Mutational analysis of a nanobody against RNA polymerase subunit sigma-24

The starting design is a 126-residue nanobody (VHH) that sits against two helical stretches of RNA polymerase subunit sigma-24 from Methylocystaceae, using its CDR2 and CDR3 loops. None of the designs has been made or assayed, and all structures and outcomes are computed. Numbering runs sequentially along each chain shown, not by an antibody scheme.

Target sequence: MGKPDDFAETLERLTPGLRRYARALLAGADNERADELAQTALQTTADEAHGETSALDPRVDLYIALTNAAQRLLRAAPAHRPSLRQPAIMHRLADLALEERETLLLVALEGFTYDEVARITRTDRPVVMMRLMRARSALTALDRRPTPDAGRRPGPHLRLVK

Starting design: QVQLQESGGGLVQAGGSLTLSCAVSGLNISKYVIGWFRQAPGKEREFVAAILVRLGLTYYTDSVKGRFTISRDNAKNTVFLQMNSLKPEDTAVYYCAALSSSRWRGRYRPEKYDYWGQGTQVTVSS

Modelled complex:
């Protein structure tokens, strides 16, 4: 009864994941801009929800809003390169085309289904699968720093820690 | 006991600025939407601006967008309305009000708000 009406609590619960996604989209190069994207997505989602039956999944709506805002921002002002302090994965993310980066992060970091990613990125499932394959292949090809005795097998290409 | 206390009203020339404050006691504003409403003589109380304090999400009626800015200071349990580029039609008694954040969809409707301040007069002269 009252629990389904806790929209603000729902958005608050989703905020850490949204910020994680935003920061990864910018490859860790500008956390202030990433946090601004997250705030923009929160505001957009709240504005669109007030008088309409929105999609049944506010998480998908929120990530649609963030993905759209990030596309507009990066078209206007491409992101800086990540600093040398950032892990190698962030540098490899920065080298991906944006659509491939979005798809990889939405699936591997944020755990969306292919259908949800298709909705978030406004395409269809076969395109999502193609982008994911290209992103994974590009990350493997971009990792050109062999360690003669790494001691481990290649794992998933995306191991972003929260 | 919940109390909302507006301050900062007064007389100002057109084009001028005022900052209204809403100091709240008896509740934690971070669990609330704090709204500003105004009532000119002979008119109904109308929505001006609101803030969903926990998330910092802000809402404005069209006639004040770009001129008014709502903000909060959680440490002082206080919400502010910065009013710039004031016009004579902004003349009204301004009220702050509190609405539980779980009912935020009612933020535009004065009848949904549970707690009200006494109001502060803003008068903008030509």
């Amino acid at each position: 009864m009252g629990k389904p009406d806790d929209f603000a609590e729902t958005l608050e619960r989703l905020t850490p994941g949204l910020r994680r996604y935003a920061r990864a989209l910018l490859a860790g190069a500008d956390n202030e801009r990433a946090d601004e994207l997250a705030q923009t997505a929160l505001q957009t989602t709240a504005d669109e929800a007030h008088g309409e039956t929105s999609a049944l999944d506010p998480r998908v709506d929120l990530y649609i809003a963030l993905t759209n805002a990030a596309q507009r921002l990066l078209r206007a002002a491409p992101a800086h390169r990540p600093s040398l302090r950032q892990p190698a994965i962030m540098h490899r993310l920065a080298d991906l085309a944006l659509e491939e980066r979005e798809t990889l992060l939405l699936v591997a970091l944020e755990g969306f289904t292919y259908d949800e990613v298709a909705r978030i990125t406004r395409t269809d499932r076969p395109v999502v699968m193609m982008r994911l394959m290209r992103a994974r292949s590009a990350l493997t090809a971009l990792d050109r720093r062999p360690t003669p005795d790494a001691g481990r097998r290649p794992g998933p290409h995306l191991r972003l820690v929260k | 006991q919940v109390q909302l206390q507006e301050s900062g009203g007064g007389l100002v020339q057109a084009g001028g600025s005022l900052t209204l404050s809403c100091a709240v006691s008896g509740l934690n504003i971070s669990k609330y939407v704090i709204g500003w409403f105004r009532q000119a003589p002979g008119k109904e109380r109308e929505f001006v601006a609101a803030i969903l304090v926990r998330l910092g999400l802000t809402y404005y009626t069209d006639s004040v967008k770009g001129r008014f800015t709502i903000s909060r200071d959680n440490a002082k349990n206080t919400v502010f309305l910065q009013m710039n580029s004031l016009k004579p039609e902004d003349t009204a008694v301004y009220y702050c009000a509190a609405l539980s954040s779980s009912r935020w969809r009612g933020r535009y409707r004065p009848e949904k708000y549970d707690y009200w301040g006494q109001g502060t007069q803003v008068t903008v002269s030509s």

In CDR2, Leu52 lies against the target's Ala8, Arg54 forms a salt bridge with Glu12, Leu55 covers Leu11 and Glu12, and Leu57 rests on Leu42 and Gln43. Leu55 and Thr58 make backbone hydrogen bonds to the target's Gln39 and Gln43, respectively. In CDR3, Trp104 contacts the target's Phe7, Ala46 and Ala49, and Tyr108 meets His50. Each step mutates the nanobody and is compared with the baseline, the best design up to that point.

Step 1 is L57S + T58F in CDR2, where Leu57 rests on the target's Leu42 and Gln43, and Thr58 makes its backbone hydrogen bond to Gln43. The variant is a poorer predicted binder and is dropped. It has no reliably modelled position on the target, so its contacts are unknown. A small, polar serine probably covers Leu42 poorly, although the bulky phenylalanine may also contribute.

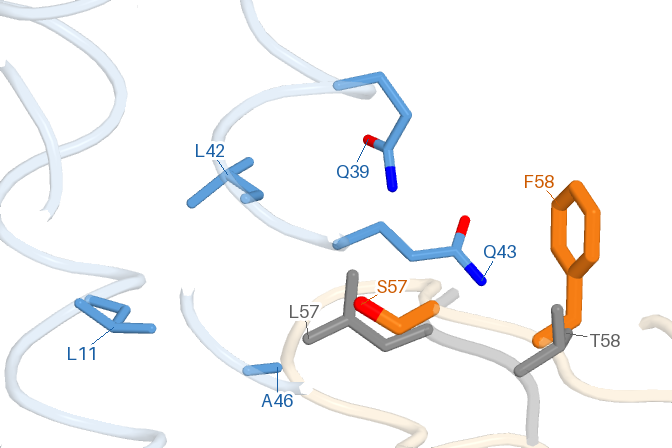
L57S + T58F near the target's Leu11, Gln39, Leu42, Gln43 and Ala46, with old side chains in gray, new ones in orange and target residues in blue. In every panel, a dashed line is a polar contact in that particular model; the text counts only contacts that most of the models share.

Step 2, G56R + L57Y, replaces the same leucine along with Gly56, which only grazes the target's Gln39. This pair is predicted to diminish binding, and the starting design stays. The docking is again uncertain. Both side chains grow, and crowding against the helix is a plausible cause.

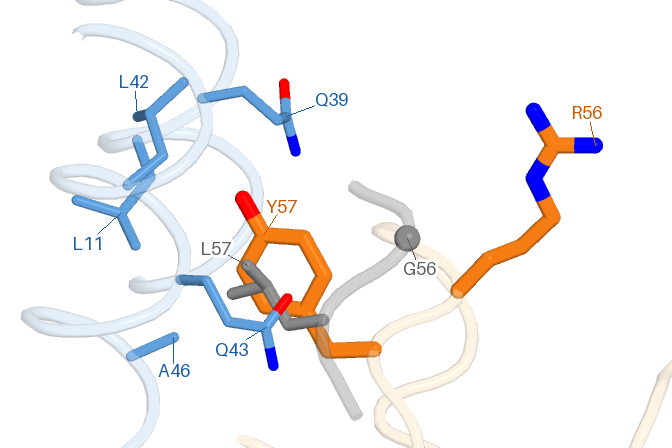
G56R + L57Y with the target's Leu11, Gln39, Leu42, Gln43 and Ala46.

In step 3, L55Y + W104F alters both loops. Leu55 covers the target's Leu11 and Glu12 and bonds to Gln39, while Trp104 spans Phe7, Ala46 and Ala49. The design is predicted to bind worse and is set aside. No dependable arrangement emerges. Tyrosine may be too long for the leucine's site, or phenylalanine too small to cover the tryptophan's.

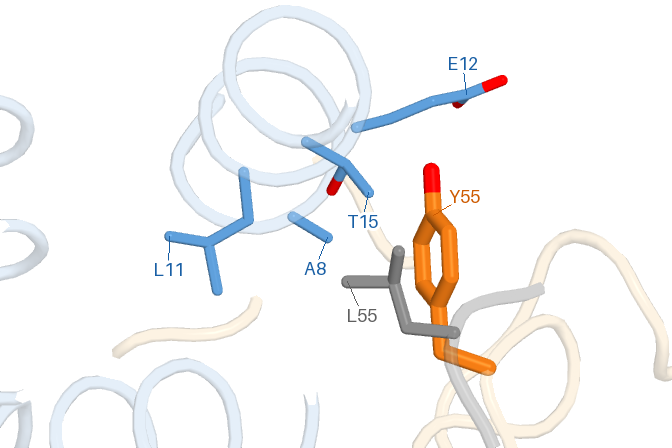
L55Y beside the target's Ala8, Leu11, Glu12 and Thr15.

Step 4 makes S102V + R107Y in CDR3. Ser102 has marginal contact with the target's Asp5 and Asp6, as does Arg107 with Ala46 and His50. The result is a better predicted binder and becomes the baseline. Val102 remains as peripheral as the serine, but Tyr107 settles against His50, and the nanobody's Arg105 gains packing and a backbone hydrogen bond with that same histidine. An aromatic ring is a natural partner for histidine, which suggests the tyrosine as the source of the gain, though it is not tested alone.

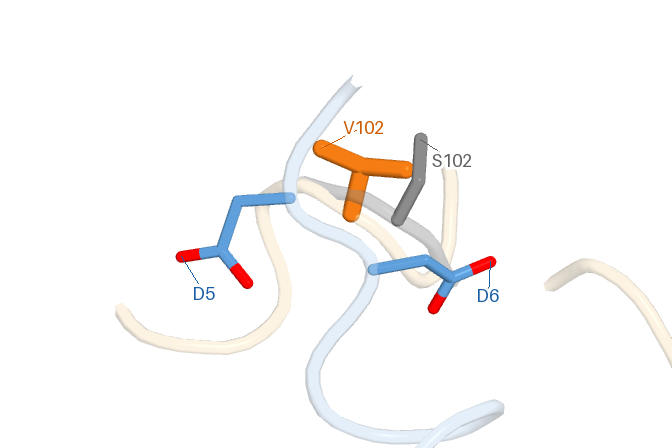
S102V next to the target's Asp5 and Asp6.

Step 5 applies L57P + V102T. Leu57 still sits on the target's Leu42 and Gln43, and Val102 brushes Asp5 and Asp6. These mutations are predicted to diminish binding sharply, and neither is kept. The complex cannot be modelled with confidence. Proline restricts the backbone and lacks an amide hydrogen, so it may distort a loop that binds partly through backbone hydrogen bonds. The valine-to-threonine exchange looks milder.

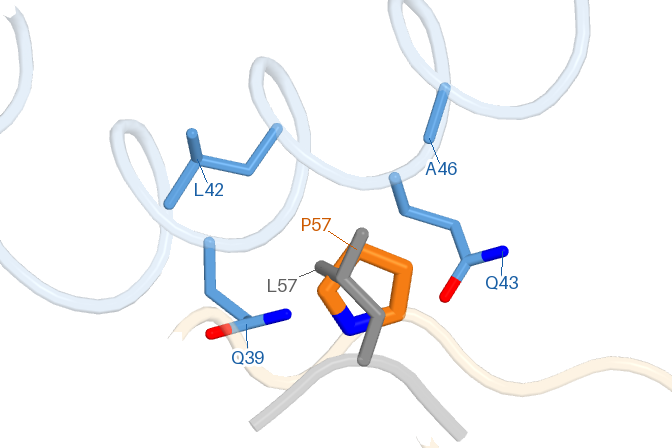
L57P with the target's Gln39, Leu42, Gln43 and Ala46.

Step 6, R54V + Y59L, changes Arg54, the salt-bridge partner of the target's Glu12, and Tyr59, which lightly touches Gln43, Ala46 and Asp47. The variant is a much poorer predicted binder, leaving the baseline unchanged. Its placement is unresolved. Valine cannot pair with glutamate, making loss of the salt bridge a likely factor, but the missing tyrosine could matter too.

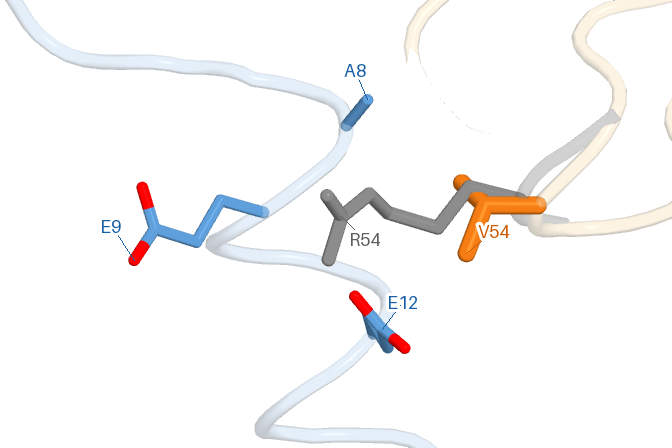
R54V opposite the target's Ala8, Glu9 and Glu12.

Step 7 combines L57V + S100T + V102R. Leu57 contacts the target's Leu42 and Gln43, Ser100 has no consistent partner, and Val102 skims Asp5 and Asp6. The combination is predicted to boost binding greatly, and all three mutations enter the baseline. Val57 retains the leucine's contacts and adds Ala46. Arg102 lies against Asp6, despite approaching the like-charged Lys3, and Thr100 stays out of contact. Elsewhere, the nanobody's Arg54 picks up Glu9 and its Trp104 regains packing on Ala49. The compact valine may let CDR2 seat more closely, while arginine suits the acidic target loop, but their shares cannot be separated.

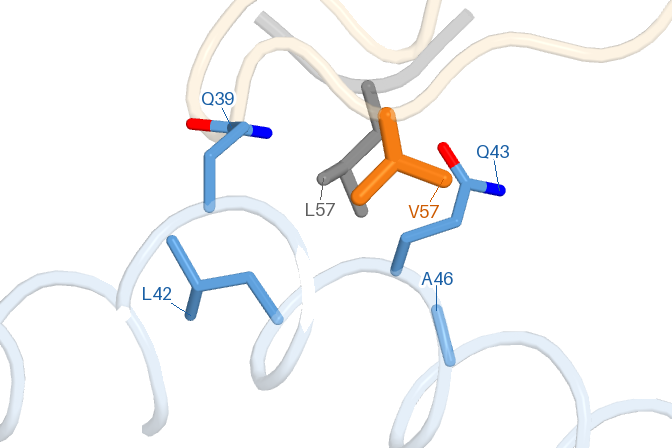
L57V against the target's Gln39, Leu42, Gln43 and Ala46.

Step 8 is Y59D + Y107D. Tyr59 lies at the fringe of the target's Gln43, Ala46 and Asp47, and Tyr107 leans on His50. This design is predicted to bind far worse and is discarded. It yields no trustworthy binding geometry. Both rings are gone, and Asp59 would bring a negative charge near the target's Asp47, so lost packing and repulsion are both credible explanations.

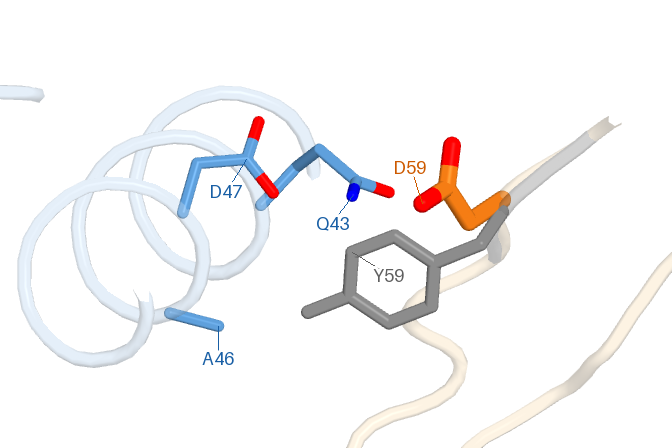
Y59D, with the variant laid onto the baseline's pose, near the target's Gln43, Ala46 and Asp47.

Step 9 introduces G56Q + S101N. In the current baseline, Gly56 makes a backbone hydrogen bond to the target's Gln39, and Ser101 hydrogen-bonds to Asp6. The pair is predicted to diminish binding and is not adopted. Gln56 preserves the backbone bond, whereas Asn101 loses Asp6 and only glances off Ala8. The lost bond is the visible difference, although replacing a flexible glycine could also strain CDR2.

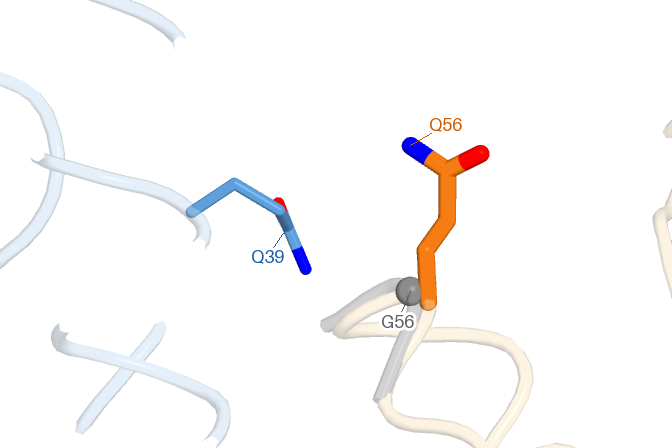
G56Q beside the target's Gln39.

In step 10, T58I + R102S replaces Thr58, with its backbone bond to the target's Gln43, and Arg102, which lies on Asp6 near Lys3. A poorer predicted binder results, so the baseline holds. Ile58 keeps the bond to Gln43. Ser102 contacts Asp5 instead, and the nanobody's Ser101 loses its hydrogen bond to Asp6. This suggests that the arginine helps hold CDR3 against the acidic loop, though an effect of isoleucine is not excluded.

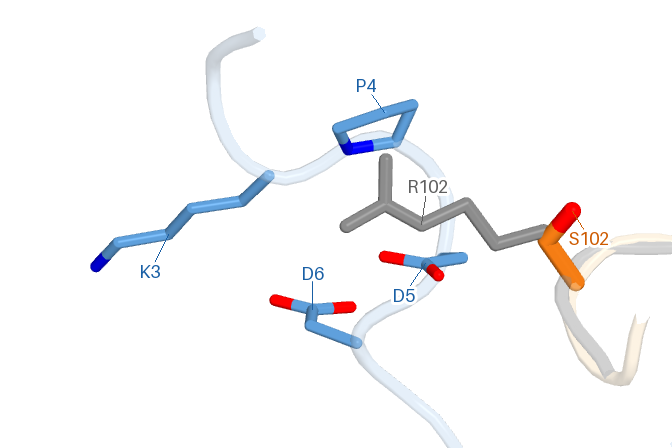
R102S with the target's Lys3, Pro4, Asp5 and Asp6.

Step 11 tests G56N + R102S + W104V. Gly56 bonds to the target's Gln39, Arg102 contacts Asp6, and Trp104 now reaches Phe7, Ala46, Ala49 and His50. The variant is predicted to bind much worse and is rejected. Asn56 maintains the backbone bond, but neither Ser102 nor Val104 keeps a stable contact. The backbone bond from Arg105 to His50 also disappears, as does the Tyr107 packing there. Valine is probably too small to replace the indole ring, whose loss may loosen the neighboring part of CDR3.

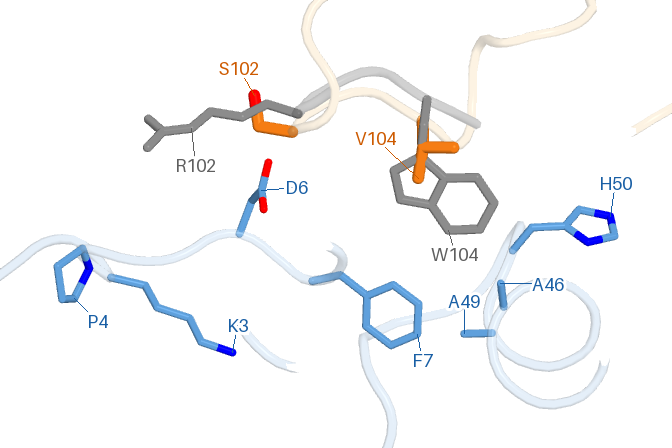
R102S + W104V with the target's Lys3, Pro4, Asp6, Phe7, Ala46, Ala49 and His50.

Step 12, Y59N + Y108F, changes two lightly engaged tyrosines, Tyr59 near the target's Gln43, Ala46 and Asp47, and Tyr108, now at the edge of His50. The mutations are predicted to diminish binding substantially and are not retained. Asn59 still grazes Gln43 and Asp47 but no longer Ala46, and Phe108 stays marginally on His50. These small contact changes do not explain so large an effect.

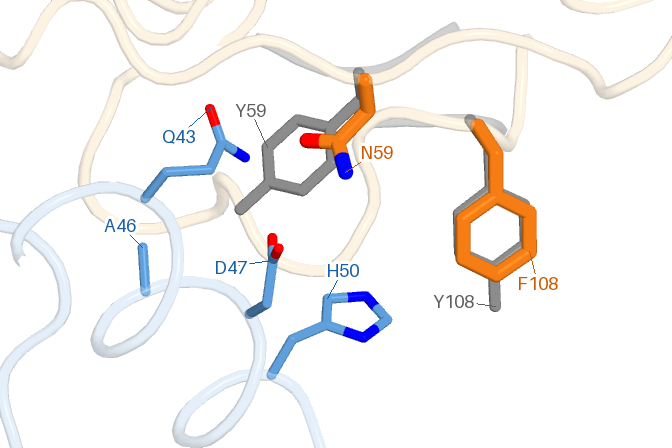
Y59N + Y108F near the target's Gln43, Ala46, Asp47 and His50.

Step 13 makes V57L + Y107V, where Val57 covers the target's Leu42, Gln43 and Ala46, and Tyr107 rests on His50. The design is a far poorer predicted binder, and the baseline stands. Val107 still contacts His50, joined by Tyr108, but the restored Leu57 misses Ala46. The nanobody's Arg54 also loses Ala8 and Glu9, and Ser101 loses its bond to Asp6. This partly reverses the contact gains of step 7 and supports a closer fit with valine at 57, although the change at 107 may share responsibility.

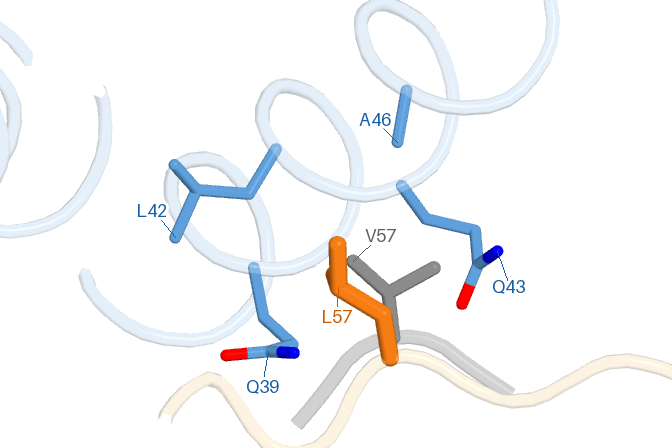
V57L against the target's Gln39, Leu42, Gln43 and Ala46.

Step 14 is R105T + Y107T + Y108R. Arg105 hydrogen-bonds to the backbone of the target's Ala49, packs against His50 and makes a backbone bond to it. Tyr107 also lies on His50, which Tyr108 just reaches. This variant is predicted to bind markedly worse and is not carried forward. No reliable complex is obtained. The short threonines probably cannot reproduce the enclosure of His50, and the added arginine has an unknown effect.

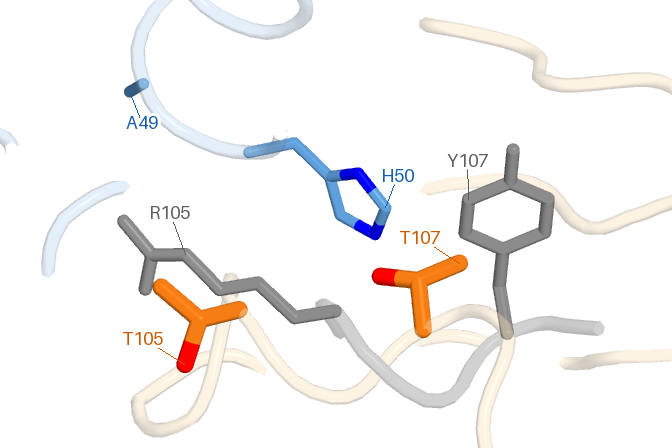
R105T + Y107T beside the target's Ala49 and His50.

Step 15 applies K31D + Y108L. Lys31, in CDR1, makes no persistent contact, and Tyr108 has only slight contact with the target's His50. The pair is predicted to boost binding and becomes the baseline. Leu108 has no regular partner, and Asp31 sits near the like-charged Glu9, so the new contacts do not account for the gain. The tolerance of leucine at 108 does hint that the loss in step 12 comes mainly from position 59.

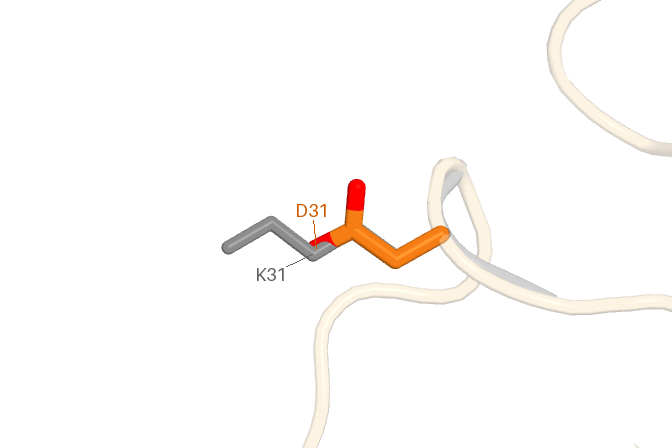
K31D, with no target residue close enough to be drawn.

The best design overall is that of step 15, which carries K31D + L57V + S100T + S102R + R107Y + Y108L relative to the start. It is a far better predicted binder than the starting design, with a confidently modelled interface in which Tyr59 hydrogen-bonds to the target's Asp47.

Final design: QVQLQESGGGLVQAGGSLTLSCAVSGLNISDYVIGWFRQAPGKEREFVAAILVRLGVTYYTDSVKGRFTISRDNAKNTVFLQMNSLKPEDTAVYYCAALTSRRWRGYLRPEKYDYWGQGTQVTVSS

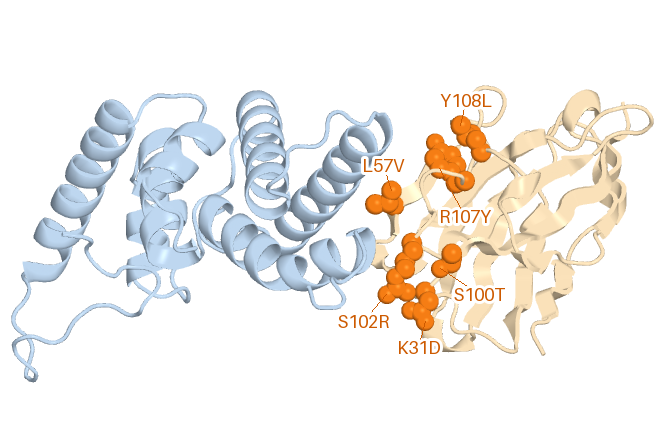
The whole final complex, with the target in pale blue, the nanobody in pale orange and the side chains that differ from the start as orange spheres.

The predictions favor a close-fitting CDR2, with a compact hydrophobic valine at 57 over the target's Leu42, Gln43 and Ala46, and leucines at 52 and 55 on the Ala8 to Glu12 stretch. They favor arginine at 54 for the target's Glu12, tyrosine at 59 beside Asp47, and a loop shape that preserves the backbone bonds to Gln39 and Gln43. In CDR3, they favor a large aromatic tryptophan at 104 across the target's Phe7, Ala46 and Ala49, arginine at 105 and tyrosine at 107 around His50, and arginine at 102 against Asp6. Position 108 does not appear to need a ring.

The predictions disfavor polar, aromatic or proline residues at 57, replacing Gly56, shrinking the side chains at 54, 59, 104, 105 or 107, and putting acidic residues in place of Tyr59 and Tyr107. Because every step changes several residues together, each single-position preference remains an inference.